Client: How does a helical binder grip a surface where greasy aromatic rings lie among charged side chains? My target is the M15B-family D-Ala-D-Ala carboxypeptidase of Nitrosomonas nitrosa, and I have a 72-residue minibinder.

Target: MLCIECWVSPGTYADRGLPFYRYPAELVAVSTGVFEGQQCLMTPRTRSQWRAMHTTAANDGVGLQICWAFRSADQQAKLIRDQLAWGGKLDYLLTWIAAPGYSEHHTGRALDLDSFPPAEKFEDTPAFDWLCNNTWKFGFKLSYPIGNDSGFIYEPWHWCYQDIIENTALHQSCEVRKI

Starting binder: MLEEEFEELKKLFNNGNYKEFLELLPKVMKRVHNDDDDDDDDDDDHDKPRALHKLQHMLSYYDQVMEEKEEQ

In silico complex, binder last:
């Protein structure tokens, strides 16, 4: 879709092998719980699996909420512009914010998750442990574990629906960040 | 701590105190960017990006709500 050339130097994303993502054919709304009445967007199959996962987690005593789901390329650009305006440095920002067009959030399948209620160290919560042990049952995968090949920092909050239903091959380590 | 500031920002927004919300949010954001003053040279520090991302999400939602109000 869109790539802002001024933010992506030659070789940066080509060397990292990051895909240029297309928008999904359909987006549907789900409540996040972060703000009263707030909704986020995702694909219909992602919503179905999120709802099943959220309910199953709740039955196991684990509260989950969504901080962010679908983002357009324009929203991604604004994210970077705002961070730059308030003290961010581009090289640093690009280690955790994809350039417009290169974010999994464009697919409508990526969720930034937190515990409910939120905690200061999400990866140290029972919610994160629960995700590591259970998300494969719902088709979600941790996209940027420690040591990932995408060139991003460890992002314990970023989980992406793989558009498959219940697959034991997705049972993977959610190994904690390097100490 | 940042969790207390996140809760204050949520309260300001939910109560319609948008002036105060817009005054506090950038100050918190700038402070997080400048926090540790390069003391945090450790590999793979994701705590700062997480905080900045959550603050940005609050702003994005504020923009959405304000756009909806202008259409009314």
């Amino acid at each position: 879709m869109l790539c802002i050339e001024c933010w992506v130097s030659p070789g940066t994303y080509a060397d990292r092998g990051l895909p240029f993502y297309r928008y999904p054919a359909e987006l549907v709304a789900v409540s996040t719980g972060v703000f009263e009445g707030q909704q986020c967007l995702m694909t219909p199959r992602t919503r179905s699996q999120w709802r099943a996962m959220h309910t199953t987690a709740a039955n196991d005593g684990v509260g989950l909420q969504i901080c962010w789901a679908f983002r357009s390329a324009d929203q991604q650009a604004k994210l970077i512009r705002d961070q730059l305006a308030w003290g961010g440095k581009l090289d640093y920002l690009l280690t955790w914010i994809a350039a417009p067009g290169y974010s999994e959030h464009h697919t409508g399948r990526a969720l930034d998750l937190d515990s409910f209620p939120p905690a200061e160290k999400f990866e140290d919560t029972p919610a994160f442990d629960w995700l590591c042990n259970n998300t494969w049952k719902f088709g979600f995968k941790l996209s940027y574990p420690i040591g990932n090949d995408s060139g991003f920092i460890y992002e314990p909050w970023h989980w992406c629906y793989q558009d498959i239903i219940e697959n034991t091959a997705l049972h993977q380590s959610c190994e904690v960040r390097k100490i | 701590m940042l969790e207390e500031e996140f809760e204050e920002l949520k309260k300001l927004f939910n109560n319609g105190n948008y002036k105060e919300f817009l005054e506090l949010l950038p100050k918190v954001m700038k402070r997080v960017h400048n926090d540790d003053d390069d003391d945090d040279d450790d590999d793979d520090d994701h705590d700062k990006p997480r905080a900045l991302h959550k603050l940005q999400h609050m702003l994005s939602y504020y923009d959405q709500v304000m756009e909806e109000k202008e259409e009314q």

Consultant: It has to cover the rings while leaving buried charges with partners. Every structure and binding effect here is computed, with no laboratory measurement behind it.

Client: What would you expect the binder edits D43F and M58E to do?

Consultant: Probably weaken binding greatly, with no reliable pose predicted. Binder Asp43 has no steady contact, but Met58 rests on target Phe35, where a charge may be unwelcome.

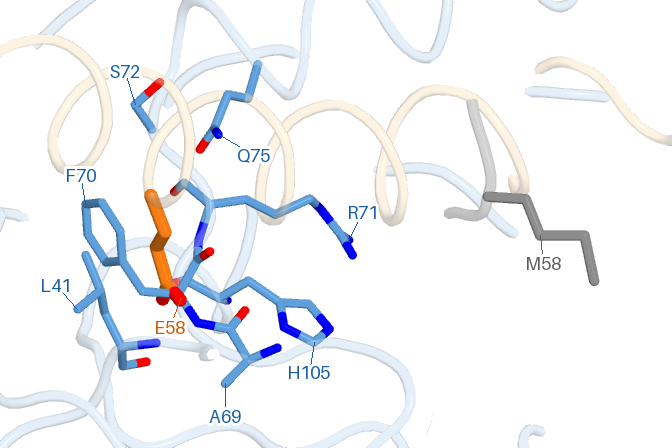
M58E laid onto the earlier pose near target Phe70, Arg71 and His105, with the old side chain gray, the new orange and target residues blue. Here and below, any dashes link polar atoms that lie close in one sampled model; some don't hold up in repeat predictions, and the text doesn't count them.

Client: Good or bad for binding: E3L with P26D?

Consultant: Good, the prediction says, so this becomes the parent sequence, the base for further edits. Binder Glu3 only grazes target Glu120, whereas leucine lies against Pro118, Ala119 and Glu120, plausibly gaining cover while removing a like charge. Binder position 26 trades packing on target Trp86 for a hydrogen bond to it. Either edit could be responsible.

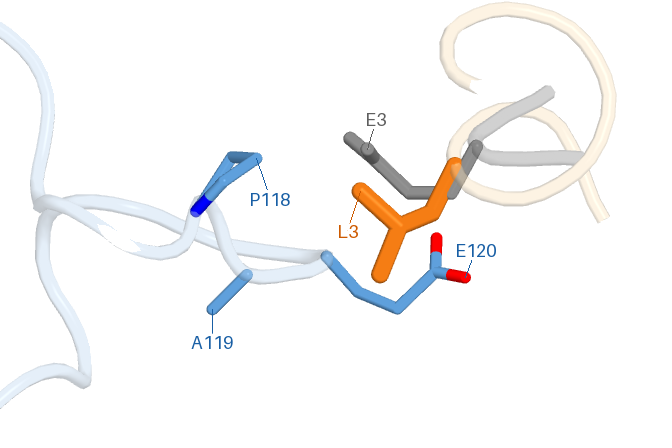
E3L beside target Pro118, Ala119 and Glu120.

Client: Is the M29I, K48A, Y61E variant stronger or weaker than the parent sequence?

Consultant: Weaker, as modelled. Binder Ile29 still meets target Trp86, but Ala48 gives up target Tyr92, and Glu61 scarcely reaches target Phe35 and Gln38, which tyrosine covers. Lost packing may explain it.

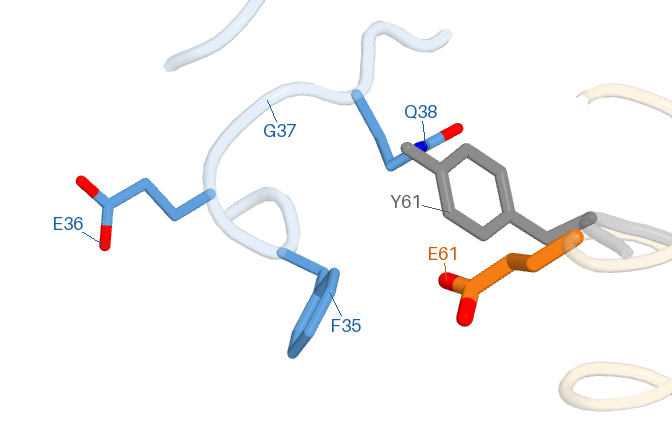
Y61E beside target Phe35 and Gln38.

Client: Do L25M, D26I, K54Q and M58I strengthen the hold?

Consultant: No, predicted binding gets weaker. Neutral Gln54 loses the binder's salt bridge from that position to target Asp114. Binder Ile26 cannot hydrogen-bond to target Trp86, and Met25 hardly reaches that ring, while Ile58 keeps target Phe35. The lost polar pairings are plausible causes.

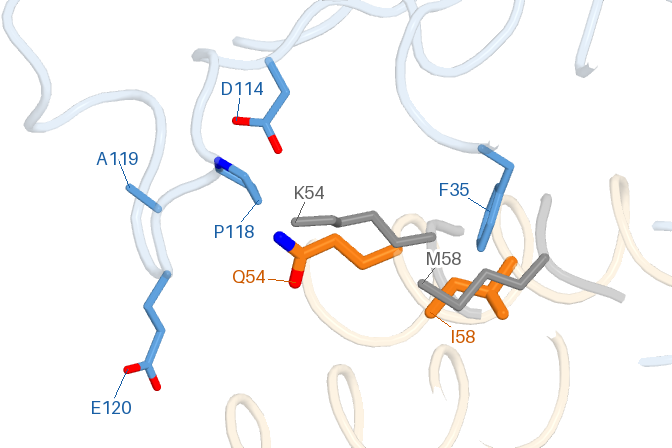
K54Q and M58I with target Phe35, Asp114 and Ala119.

Client: Would skipping D44Q, K48I and H53S mean missing a better binder?

Consultant: No, computed binding declines. Binder His53 packs against target Trp68 and hydrogen-bonds to Arg71 and Asp112, and serine seems too short to replace it. Binder position 44 also loses a salt bridge to target Lys121, and Ile48 only brushes target Tyr92.

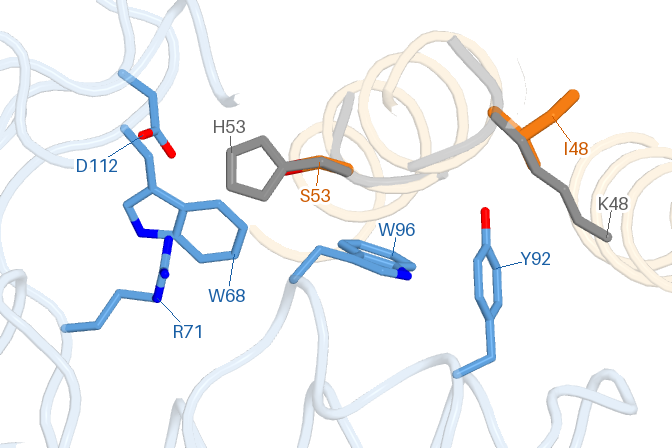
H53S and K48I with target Trp68, Arg71, Tyr92 and Asp112.

Client: Should the combination K10D, K48R, R50Q and L52G be avoided?

Consultant: Yes, predicted binding drops sharply, leaving no trustworthy pose. In the parent sequence these positions touch target Phe35, Tyr92, Asp114 and Trp96, respectively. Glutamine cannot keep binder Arg50's salt bridge, and glycine removes a packing side chain and may loosen the helix.

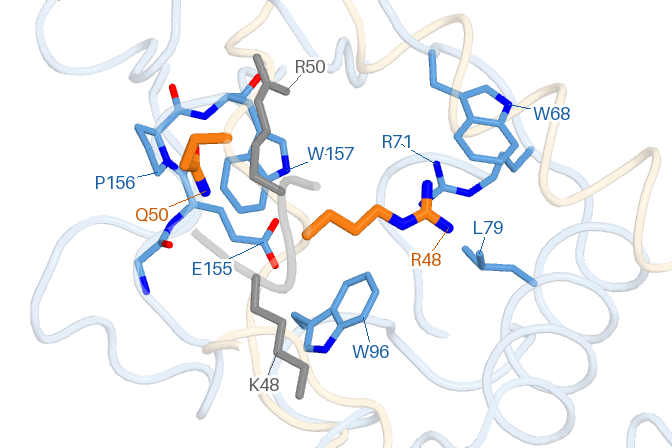
R50Q and K48R laid onto the earlier pose near target Trp68, Trp96 and Trp157.

Client: What do you expect from L2H, F13W and K54N?

Consultant: Probably much weaker binding, and the model settles on no pose. Binder Leu2 contributes little contact, but tryptophan may crowd target Phe35 where binder Phe13 fits, and Asn54 cannot form the salt bridge to target Asp114.

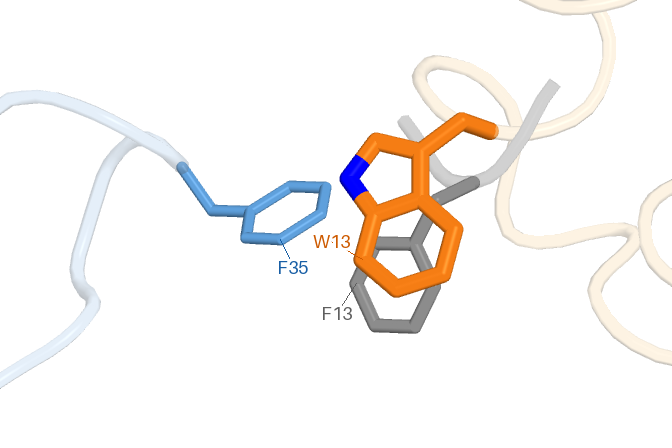
F13W laid onto the earlier pose beside target Phe35.

Client: Are D42W, K48I and S60D good or bad?

Consultant: Very bad in the prediction, with no dependable pose. Binder Asp42 has no lasting contact, and Lys48 leans on target Tyr92. Binder Ser60 sits against target Trp68, where a larger, charged group may fit poorly, though no edit is isolated.

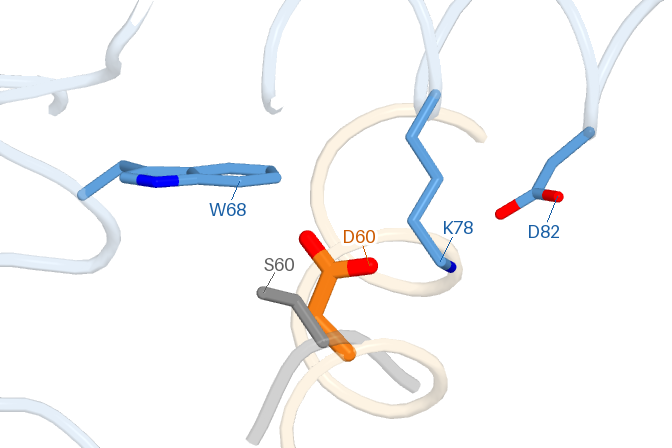
S60D with target Trp68, Lys78 and Asp82.

Client: Stronger or weaker with M1S, F13L and R50Y?

Consultant: Neither, it is predicted about on par, so the parent sequence stays. Binder Tyr50 loses arginine's salt bridge to target Asp114, but keeps the Leu113 backbone hydrogen bond and Trp157 contact, and adds Phe122. Ring packing may compensate for charge. Binder Leu13 still covers target Phe35, while Ser1 loses a backbone hydrogen bond to target Glu120.

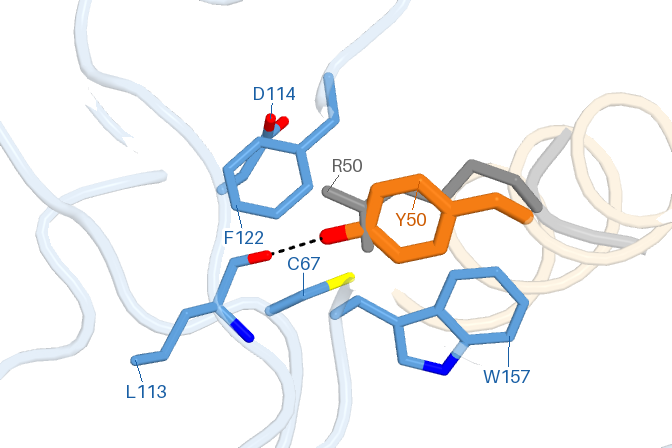
R50Y with target Leu113, Asp114, Phe122 and Trp157.

Client: Do R50W, Y61R and D63E tighten the grip?

Consultant: Yes, predicted binding strengthens, and all three enter the parent sequence. Binder Trp50 replaces arginine's polar bonds with broad packing across target Cys67, Asp112, Leu113, Asp114 and Trp157, which may suit its large, flat ring. Binder Arg61 keeps target Phe35 and Gln38 and adds a hydrogen bond to the Glu36 backbone. Binder Glu63 retains the salt bridge to target Lys78, though it nears the like-charged Asp82. The credit cannot be divided.

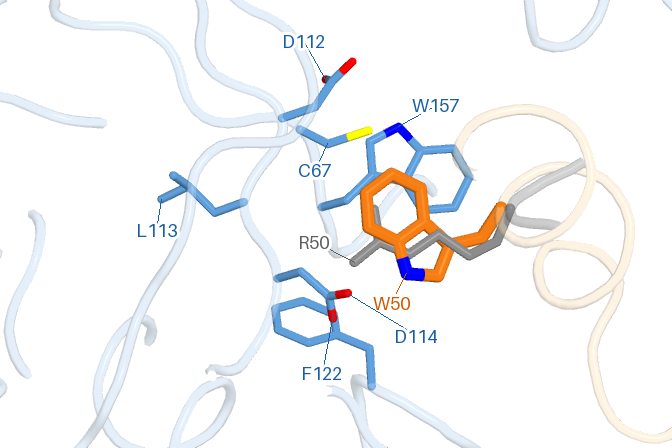
R50W with target Cys67, Asp112, Leu113, Asp114 and Trp157.

Client: If I skip L3E, Q56R, R61Q and E63R, do I miss a better binder?

Consultant: No, modelled binding declines steeply. Binder Glu3 surrenders the packing on target Pro118 and Ala119. Binder Arg56 loses glutamine's hydrogen bonds to target Leu79 and Gln83, and Gln61 loses the bond to target Glu36. Binder Arg63 pairs with target Asp82 but faces the positive Lys78.

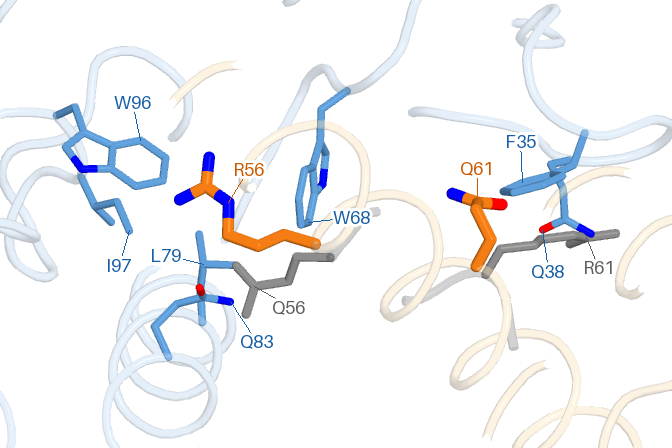
Q56R and R61Q with target Phe35, Gln38, Leu79 and Gln83.

Client: Should H46R with P49A be avoided?

Consultant: Not necessarily. The pair is predicted neutral and is not carried forward here. Binder Arg46 turns histidine's hydrogen bond to target Glu123 into a salt bridge, but approaches the positive Lys121. Binder Ala49 keeps target Trp96, loses Ile153 and gains a backbone hydrogen bond to Tyr92. These changes may cancel.

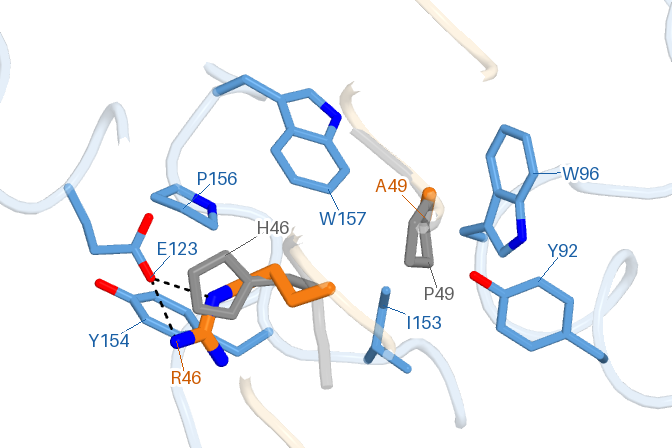
H46R and P49A with target Tyr92, Trp96, Glu123 and Trp157.

Client: What would L2H, W50Y, L52N and H57I do?

Consultant: Probably weaken binding severely. Binder Ile57 cannot make histidine's hydrogen bonds to target Gln38 and the Cys67 backbone. Binder Tyr50 bonds to target Asp114 but leaves Cys67, Asp112 and Leu113. Binder Asn52 puts a polar group against target Trp96, and His2 makes no steady contact. Tyrosine is tolerated at 50 in an earlier trial, so the other edits may matter more.

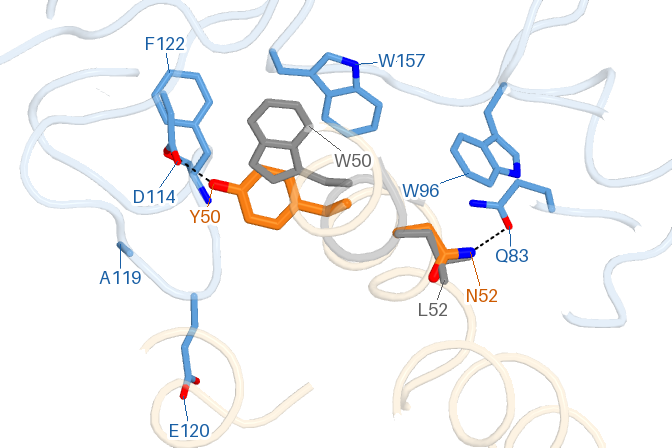
W50Y and L52N with target Gln83, Trp96, Asp114 and Trp157.

Client: Good or bad: D26N, D45N, Q56T and L59V?

Consultant: Bad, by the prediction. Binder Asn26 loses the hydrogen bond to target Trp86, and the shorter Thr56 and Val59 pull back from that ring, suggesting it needs fuller cover. Thr56 also loses the bond to the target's Leu79 backbone. Binder position 45 only skims target Ile153 either way.

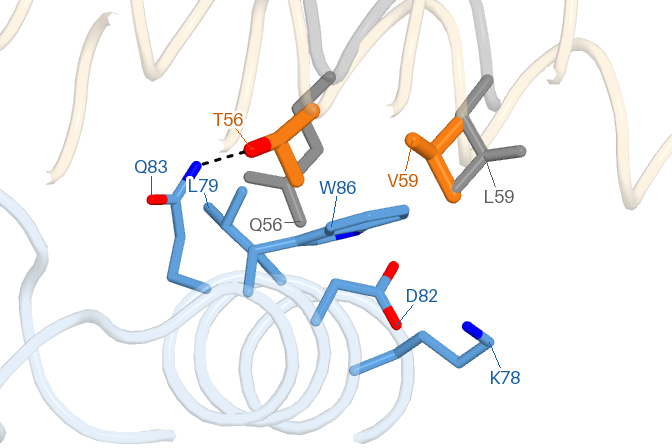
Q56T and L59V with target Leu79, Gln83 and Trp86.

Client: Is the F6Y, D36I, H46R, P49A variant stronger or weaker?

Consultant: Stronger, as computed, making it the parent sequence. Two binder positions without steady contacts gain them: Tyr6 packs against target Pro118, and Ile36 against target Tyr92. Binder Arg46 and Ala49 again bond to target Glu123 and Tyr92. Since that pair alone is neutral, the added nonpolar contacts probably supply the gain, perhaps with its help.

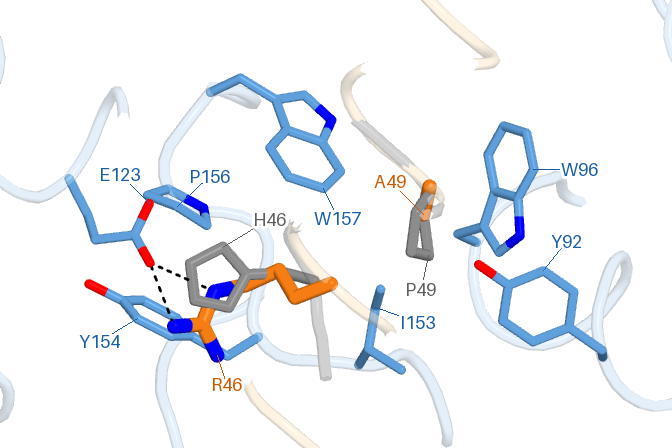
H46R and P49A with target Tyr92, Glu123, Ile153 and Tyr154.

Client: Do D47T and L59Y strengthen the hold?

Consultant: No, predicted binding stays roughly where it is, and neither is kept. Binder Thr47 touches target Glu120 and gives up both a salt bridge to Lys121 and a like-charge approach to Glu123, perhaps an even trade. Binder Tyr59 covers target Trp86, as leucine does.

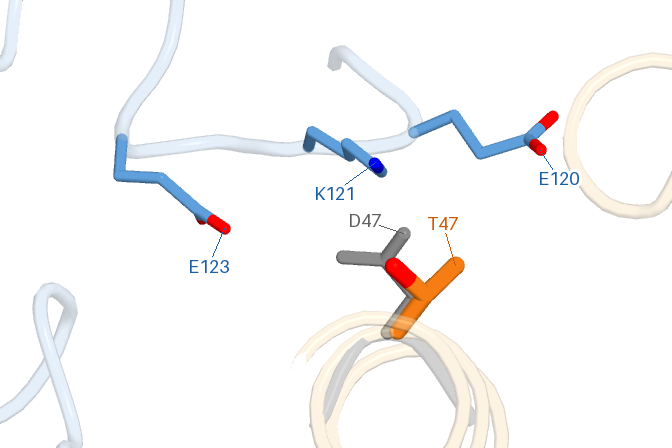
D47T with target Glu120, Lys121 and Glu123.

Client: Which design is best overall?

Consultant: The one carrying E3L, F6Y, P26D, D36I, H46R, P49A, R50W, Y61R and D63E. It is predicted to bind far better than the start, with a confidently modelled interface.

Final binder: MLLEEYEELKKLFNNGNYKEFLELLDKVMKRVHNDIDDDDDDDDDRDKAWALHKLQHMLSRYEQVMEEKEEQ

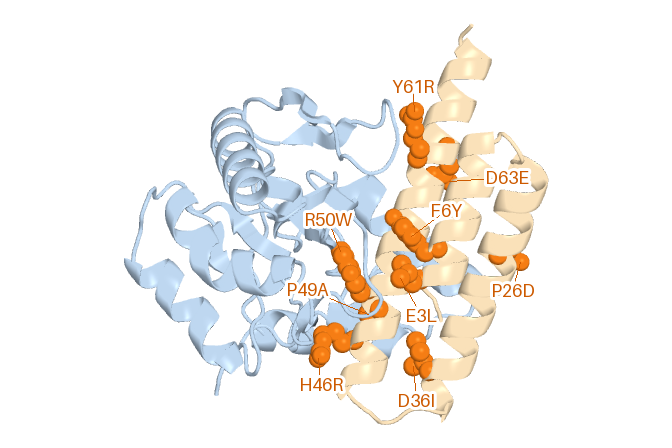
The final complex, with the target pale blue, the binder pale orange and side chains changed from the start as orange spheres.

Client: So what does this target want?

Consultant: The predictions favor a third helix that combines packing with hydrogen bonds, although grouped edits leave individual roles inferred. On the binder, they favor tryptophan at 50 against target Trp157, histidines at 53 and 57 bonding around Trp68, lysine at 54 for Asp114, and glutamine at 56 for Leu79 and Gln83. Long side chains at 61 and 63 reach the target's Glu36 backbone and Lys78.

Around that core, they favor nonpolar or aromatic cover from binder positions 3 and 6 on target Pro118, 13 and 58 on Phe35, 36 on Tyr92, 52 on Trp96 and 59 on Trp86, whose ring also bonds to binder Asp26. They disfavor designs that put acids at binder 58, 60 or 61, shorten 52, 53 or 59, or remove the polar bonds from 54, 56 or 57.